# Building a minibinder against a loop-rich face of flavodoxin

The surface covered here is a patch of flavodoxin, from Eubacteriales, built mostly from loops, with a few strand ends and the start of one helix at its edges. It offers an exposed methionine, an aromatic ring, small polar groups and a few lysines. Flavodoxins are small electron-transfer proteins that carry a flavin cofactor. The binder is an 83-residue helical minibinder. Every structure and every outcome below was computed by a prediction model, and none has been tested at the bench.

Target sequence: MANILIVYFSKSGNTKKLAEMIQAQVGGTMLELNEGKAPAVDLSSYDTIFVGTPNWSATMTAPVKDFLSTNNLSGKTVVPFCTHGMGGLHNVAADITSLCPNSTVTKSFAIKGVEVDSAPPKVKEWLADIKLI

Starting binder sequence: SKEELKEVMKIFEKFYKEHPEAIYMFGDDDFEEILKIVIELRKKGYSDEELIKILLRFARLAKEKGVPPGEYGEFFEEFVKLQ

In the starting design, the binder's Met9, Phe12, Tyr16, Ile23 and Phe31 gathered around the target's Met86. Binder Tyr24 lay against target Ala58, Gly87 and His90, and its backbone paired with that of Ser57. Binder Asp28 and Asp29 supplied the polar core: Asp28 hydrogen-bonded to target Asn14 and Thr83, and Asp29 to Ser12 and Trp56. Glu32 reached Asn14, Pro69 rested on Trp56 and Ser57, and the backbone of Gly70 hydrogen-bonded to Lys11. This design was the first baseline.

## 1. M9E, F15L, I23E and F31M

Three of these four substitutions fell on the greasy cluster. Met9 touched target Met86 and Lys112, Ile23 touched Met86 and Gly87, and Phe31 touched Gly85, Met86 and Val114. Phe15 had no steady contact with the target.

The mutant was a much poorer predicted binder, and the baseline stood. The model could not place it reliably, so no new contacts can be read. Putting two acids beside an oily methionine is a likely part of the cause, though the four changes cannot be separated.

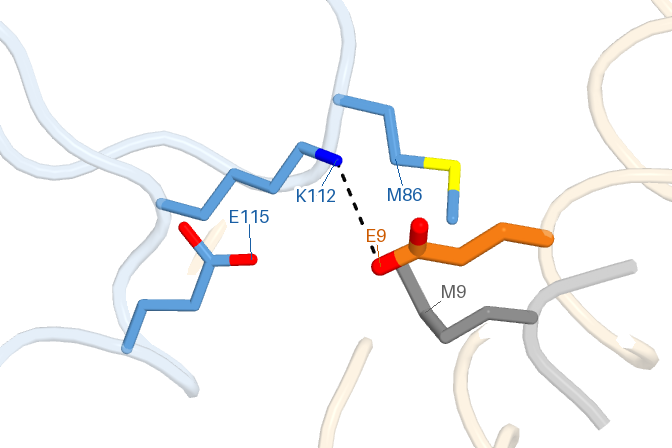
Close-up of M9E near target Met86, Lys112 and Glu115, with the old side chain in gray, the new one in orange and the target's residues in blue. Here and below, any dashes link polar atoms that lie close in one sampled model; the text goes by what most predictions agree on, which may be fewer bonds.

## 2. Y24F, G27S and F31M

Tyr24 contacted Ala58, Gly87 and His90 on the target and paired with Ser57 through its backbone. Gly27 sat loosely near Asn55, Trp56, His84 and Gly85. Phe31 filled the space by Gly85, Met86 and Val114.

By the model, this mutant was far less likely to bind, and it was set aside. Phe24 kept only a slight contact with Ser57, Met31 kept Gly85 alone, and Ser27 settled against Trp56. Binder Glu13 gained a salt bridge with target Lys112, which evidently did not compensate. The shrunken contacts at positions 24 and 31 fit the result, but neither substitution was tested alone.

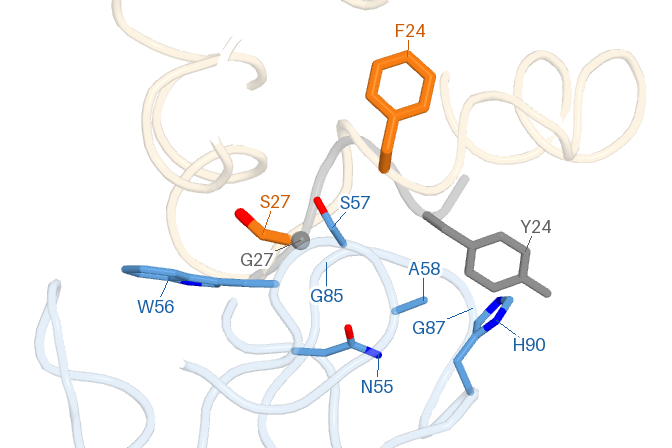
Close-up of Y24F and G27S near target Asn55, Trp56, Ser57, Ala58, Gly85, Gly87 and His90.

## 3. Y16F and Y24R

Tyr16 lay on target Met86, and Tyr24 held the same contacts as before. One substitution removed a hydroxyl; the other exchanged an aromatic ring for a long, charged chain.

The pair was predicted to weaken binding greatly, leaving the baseline unchanged. Phe16 still covered Met86. Arg24 hydrogen-bonded to Ser57 and touched Ala58, but lost Gly87 and His90. The loss of the flat ring at position 24 is the more visible change, so it is the likelier cause, though not an isolated one.

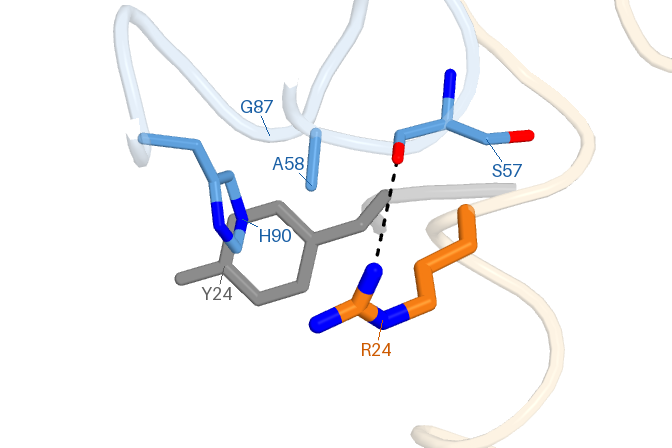
Close-up of Y24R near target Ser57, Ala58, Gly87 and His90.

## 4. I23V, D28H and G70L

Ile23 packed on Met86 and Gly87. Asp28 hydrogen-bonded to Asn14 and Thr83, lay against Pro54, Thr83 and His84, and paired with Asn55 through its backbone. Gly70 offered only its backbone, to Lys11.

The combination was computed to be strongly unfavorable, and the baseline was kept. The model found no dependable placement for it. Histidine is bulkier than aspartate and lacks its firm negative charge, which may have cost the polar core, but the other two changes could also have contributed.

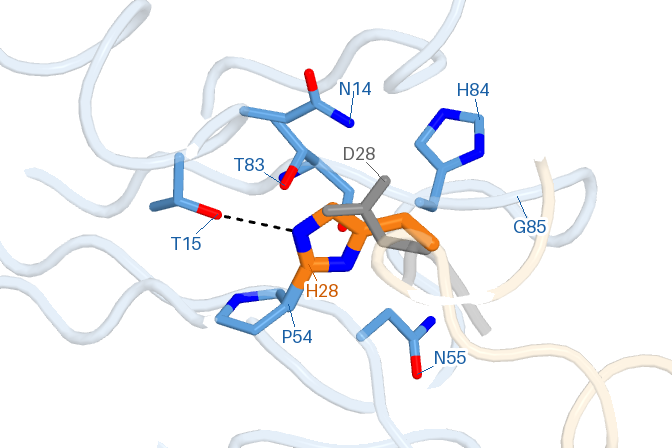
Close-up of D28H near target Asn14, Thr15, Pro54, Asn55, Thr83, His84 and Gly85.

## 5. E4D, L5M, F26L and E32N

These substitutions lay mostly at the margins. Glu4 and Leu5 had no steady contact with the target, and Phe26 only grazed Gly85. Glu32 was more engaged, hydrogen-bonding to Asn14 and resting on Val114.

This mutant was a better predicted binder and became the new baseline. Met5 now reached Val114, and Leu26 packed on Met86 and paired with it through the backbone. Asn32 kept only light contact with Ser12, Asn14 and Val114. The added nonpolar contact at positions 5 and 26 may have helped, but no single change can be credited.

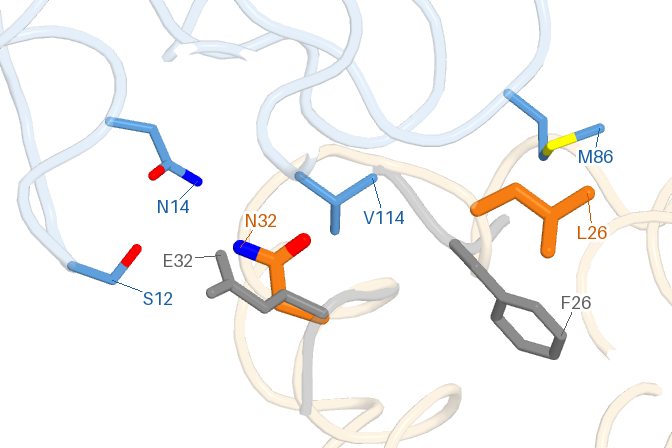
Close-up of E32N and F26L near target Ser12, Asn14, Met86 and Val114.

## 6. I23L and G70E

In the new baseline Ile23 had shifted to target Ala58 and His90, while the backbone of Gly70 still bonded to Lys11. The substitutions were a subtle change of aliphatic shape and the addition of an acid where there had been no side chain.

The mutant was far less likely to bind, by the model, and was not carried forward. Its placement was too uncertain to show contacts. A glutamate near Lys11 might look attractive on charge alone, so the result suggests that bulk at position 70 was costly, unless the leucine was to blame.

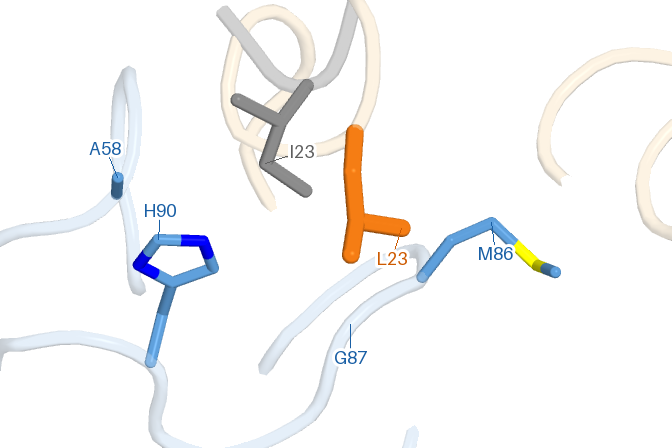
Close-up of I23L, laid onto the earlier design's pose, near target Ala58, Met86, Gly87 and His90.

## 7. M9E, Y24G, F31M and G70S

Met9 touched Lys112, Tyr24 met Ser57, Phe31 lay on Gly85 and Met86, and Gly70 held Lys11 by its backbone. All four contacts were altered together.

Binding was predicted to weaken severely, so the baseline remained. Again the model gave no trustworthy arrangement. Replacing Tyr24 with glycine removed a whole aromatic side chain, a plausible major loss among several.

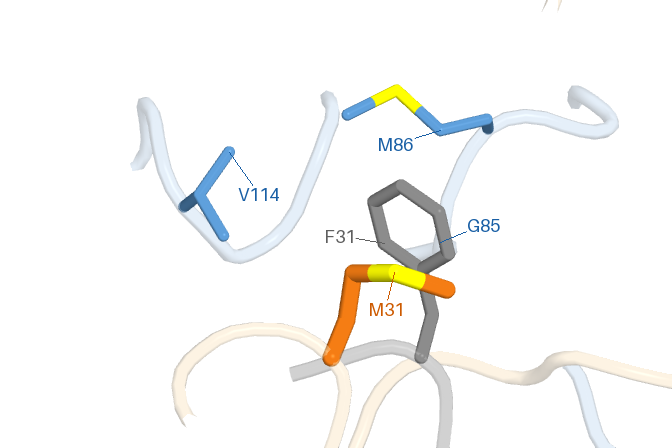
Close-up of F31M near target Gly85, Met86 and Val114.

## 8. K10A, I11V and R57K

None of the three original residues, Lys10, Ile11 and Arg57, had steady contact with the target. The substitutions trimmed a charged chain, shortened an aliphatic one and exchanged one positive charge for another.

The model saw essentially no difference, and the baseline was retained. The new residues made no steady target contacts either, which fits a neutral result.

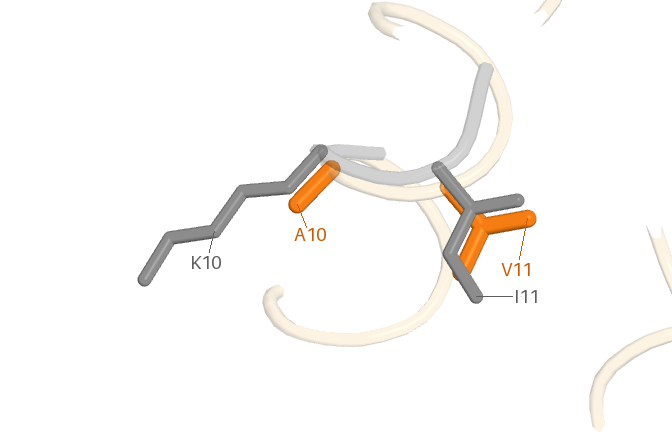
Close-up of K10A and I11V, with no target residue close enough to be drawn.

## 9. L26I, G27L, D28N and G70M

Leu26 packed on Met86 and paired with its backbone, Gly27 brushed Asn55 and Gly85, Asp28 anchored Asn14 and Thr83, and Gly70 bonded to Lys11 through its backbone.

This was a much poorer predicted binder, and it was dropped. No contacts could be assigned with confidence. Asparagine matches aspartate in size but not in charge, while two glycines gained large side chains; either effect could have been responsible.

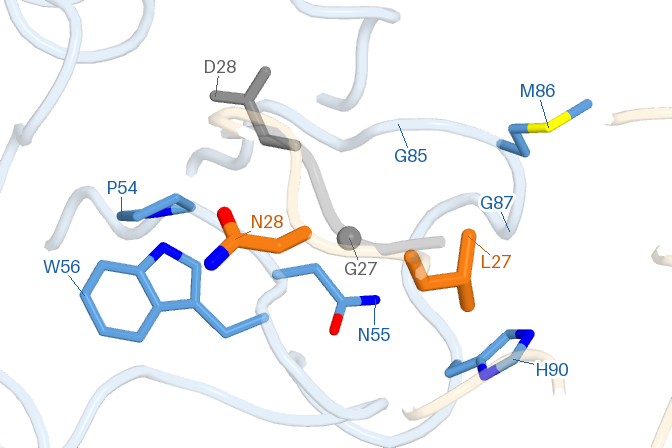
Close-up of D28N and G27L near target Pro54, Asn55, Trp56, Gly85, Met86, Gly87 and His90.

## 10. E13Y, Y16Q, D28R and Y72T

Glu13 lay against Met86, Tyr16 against Gly87, and Tyr72 just reached Ser57. Asp28 still held its hydrogen bonds to Asn14 and Thr83.

The set was computed to be highly unfavorable, and the baseline did not change. The predicted placement was unreliable. Arginine reversed the charge at position 28 and added considerable length, the most drastic of the four changes in chemical terms.

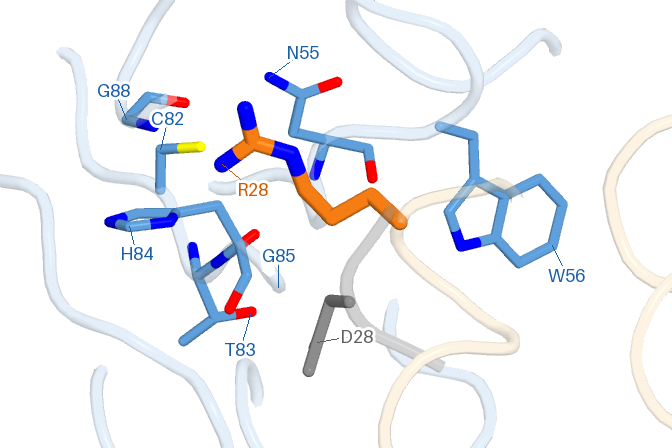
Close-up of D28R, laid onto the earlier design's pose, near target Asn55, Trp56, Cys82, Thr83, His84, Gly85 and Gly88.

## 11. E13V, Y16T, D28Q and P69V

The first three positions made the contacts just described, and Pro69 rested on Trp56 and Ser57.

By the model, the mutant was far less likely to bind, and the baseline held. No settled pose emerged. Glutamine is both longer than aspartate and uncharged, so it may have disturbed the polar core, but three other contact positions changed with it.

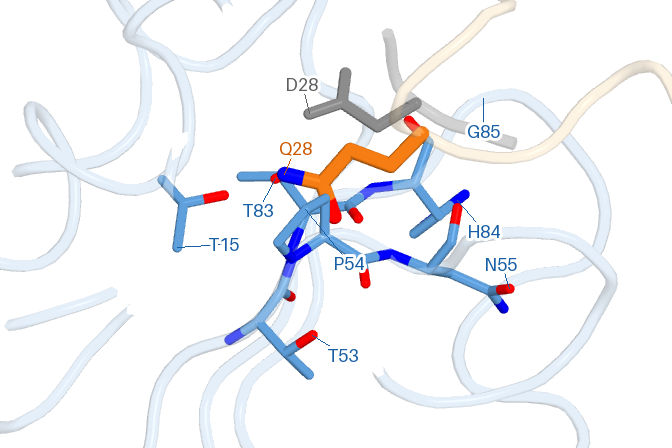
Close-up of D28Q, laid onto the earlier design's pose, near target Thr15, Thr53, Pro54, Asn55, Thr83, His84 and Gly85.

## 12. E13Q and D28N

This was a lighter test: two acids became their uncharged, similarly sized counterparts. Glu13 touched Met86, and Asp28 anchored Asn14 and Thr83.

Even so, predicted binding fell sharply, and the mutant was discarded. The model again could not fix its position. Since Asp28 had much the richer set of contacts, the loss of its charge is the likelier cause, with E13Q not excluded.

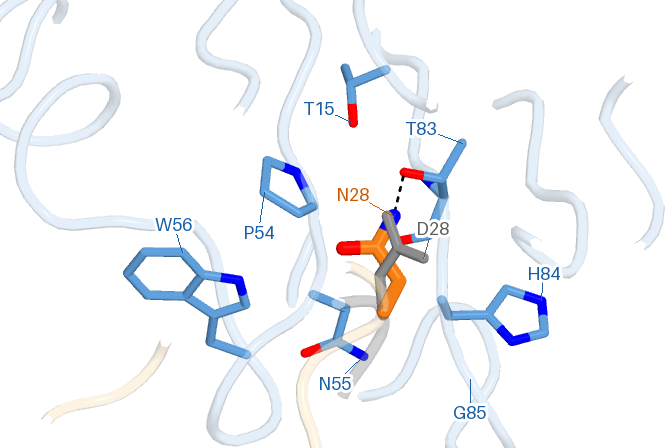
Close-up of D28N near target Thr15, Pro54, Asn55, Trp56, Thr83, His84 and Gly85.

## 13. K10A, L35V and I52R

Lys10 and Ile52 had no steady target contact, and Leu35 only skimmed Val114.

The mutant was a poorer predicted binder, though the drop was less severe than in many others, and the baseline stayed. Val35 lost the touch on Val114. Met9 and Ile23 regained Met86, while Glu13 and Tyr16 let go of their contacts. These mixed shifts do not explain the decline.

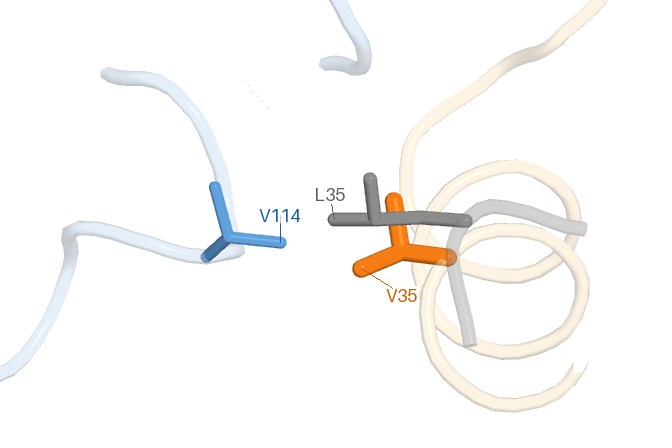
Close-up of L35V near target Val114.

## 14. D29Q and G70Y

Asp29 lay on Lys11 and Trp56, and its side chain hydrogen-bonded to Ser12 and Trp56. Gly70 kept its backbone bond to Lys11.

The two substitutions together were predicted to weaken binding greatly, and neither was kept. Contacts could not be read from the uncertain pose. Glutamine removed a negative charge close to Lys11, and tyrosine put a large ring where there had been none; both are reasonable suspects.

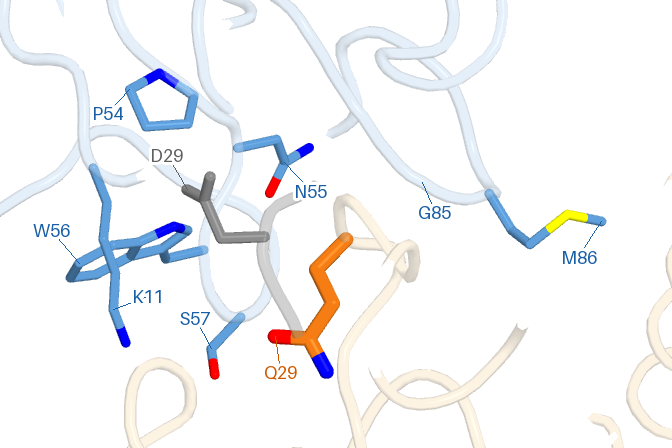
Close-up of D29Q, laid onto the earlier design's pose, near target Lys11, Pro54, Asn55, Trp56, Ser57, Gly85 and Met86.

## 15. S1G, A59V and G66R

All three sites, Ser1, Ala59 and Gly66, lacked steady contact with the target.

The mutant was more likely to bind, by the model, and replaced the baseline. The new residues still made no steady contact, but Met9, Phe12 and Ile23 now all packed on Met86, while Glu13 and Tyr16 gave up their contacts. The fuller nonpolar cover of Met86 fits the gain, yet how these distant changes produced it is not evident.

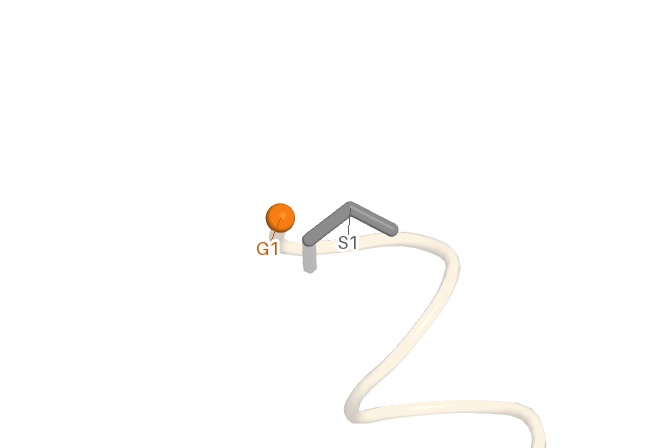
Close-up of S1G, with no target residue close enough to be drawn.

## 16. E13A, L26A, D28E and E71R

Glu13 and Leu26 grazed Met86, and Glu71 came near Lys11. Asp28 now touched Asn14 as well as Pro54, Thr83 and His84, with its hydrogen bonds intact.

The result was a much poorer predicted binder, and the baseline was kept. Glu28 actually retained the bonds to Asn14 and Thr83 and added a contact with Gly113. Elsewhere, Phe12 lost Met86, Phe31 lost Val114, and Arg71 brought a positive charge close to Lys11. That repulsion and the thinner nonpolar contact may both have mattered.

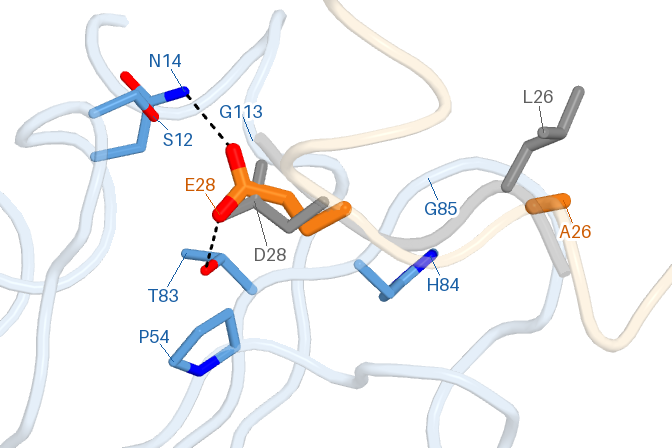
Close-up of D28E and L26A near target Ser12, Asn14, Pro54, Thr83, His84, Gly85 and Gly113.

## 17. D28E and E74K

The same lengthening of Asp28 returned with one companion. Glu74 had only slight contact with Lys11.

This mutant too was far less likely to bind, by the model, and the baseline was unchanged. Glu28 again kept its hydrogen bonds but lost Pro54, Phe31 lost Val114, and the backbone pairing of Tyr24 with Ser57 disappeared. Lys74 made no steady contact. The extra length of glutamate may have shifted its surroundings, though reversing the charge at position 74 could also have hurt.

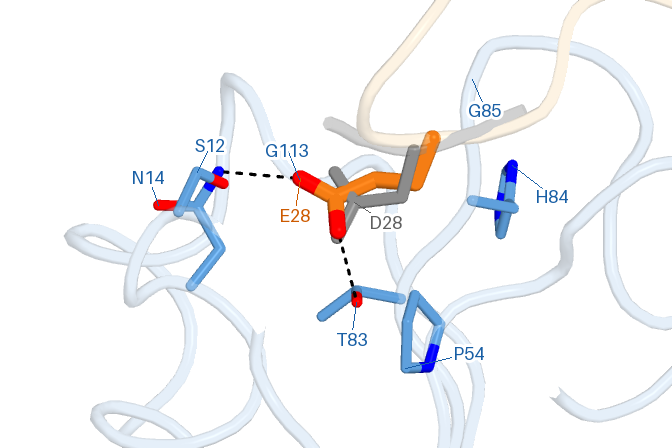
Close-up of D28E near target Ser12, Asn14, Pro54, Thr83, His84, Gly85 and Gly113.

## 18. V8A and E33I

Neither Val8 nor Glu33 had steady contact with the target. One substitution shortened a side chain, and the other replaced an acid with a nonpolar residue.

The pair was computed to be favorable, and the mutant became the baseline. Ala8 and Ile33 still touched nothing steadily, but Asp29 now packed on Ser12, and Glu74 formed a salt bridge with Lys11. The opposite charges suit each other, though the contacts do not show why these two changes brought them together.

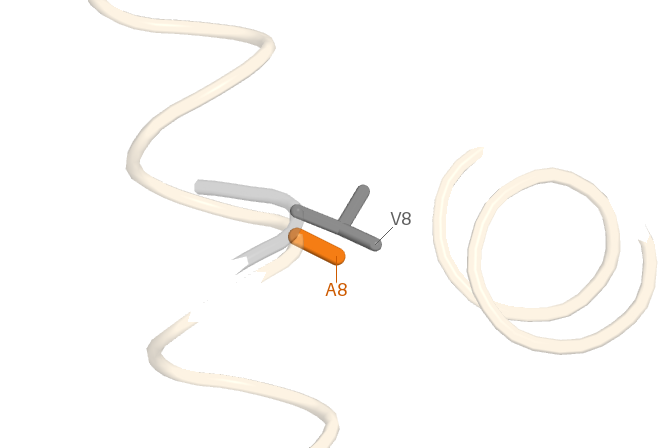
Close-up of V8A, with no target residue close enough to be drawn.

## The final design

The last mutant was the best of the run, and a much better predicted binder than the starting design. It combined the substitutions of mutants 5, 15 and 18.

Final binder sequence: GKEDMKEAMKIFEKFYKEHPEAIYMLGDDDFNIILKIVIELRKKGYSDEELIKILLRFVRLAKEKRVPPGEYGEFFEEFVKLQ

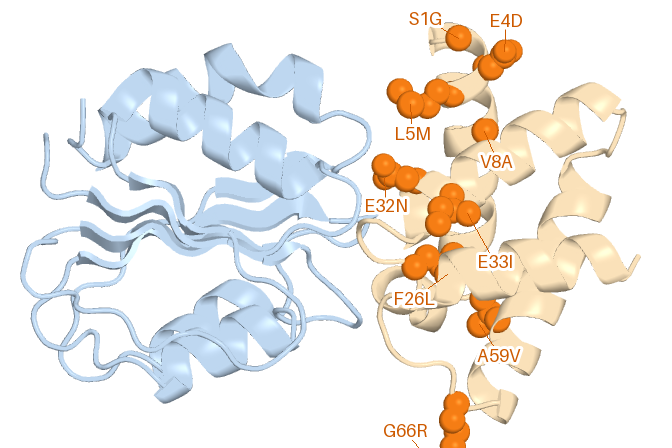
The whole final complex, with the target in pale blue, the binder in pale orange and the side chains that differ from the start as orange spheres.

## What this target wants from a binder

The predictions favor a nonpolar cluster around the target's Met86, supplied by Met9, Phe12, Tyr16, Ile23 and Phe31. Acids at positions 9 and 23, and methionine at 31, appeared only in mutants that fared much worse, always alongside other changes. At position 24 a tyrosine is favored, set against Ala58, Gly87 and His90; phenylalanine, arginine and glycine all came with large predicted losses.

The polar core appears to need a short acid at position 28, facing Asn14 and Thr83. Histidine, asparagine, arginine, glutamine and glutamate each accompanied a severe drop, which suggests that both charge and length matter, although none was tried alone. Aspartate at 29 suits Ser12, Trp56 and nearby Lys11, on the evidence of a single paired test. Glycine is the safest choice at 70, where the backbone meets Lys11: leucine, glutamate, serine, methionine and tyrosine all appeared in much poorer mutants. Near Lys11, a negative side chain at 74 is a sensible partner, and added positive charge is best avoided.

Position 32 tolerated the change from glutamate to asparagine within a favorable set. All the predicted gains came from sets that left the main contact residues alone and altered the margins or sites away from the target. Such sites are not automatically safe, however, since one set of mostly peripheral changes was unfavorable. The predictions therefore favor preserving the Met86 cluster, Tyr24, the two aspartates and Gly70, and exploring around them, ideally one substitution at a time.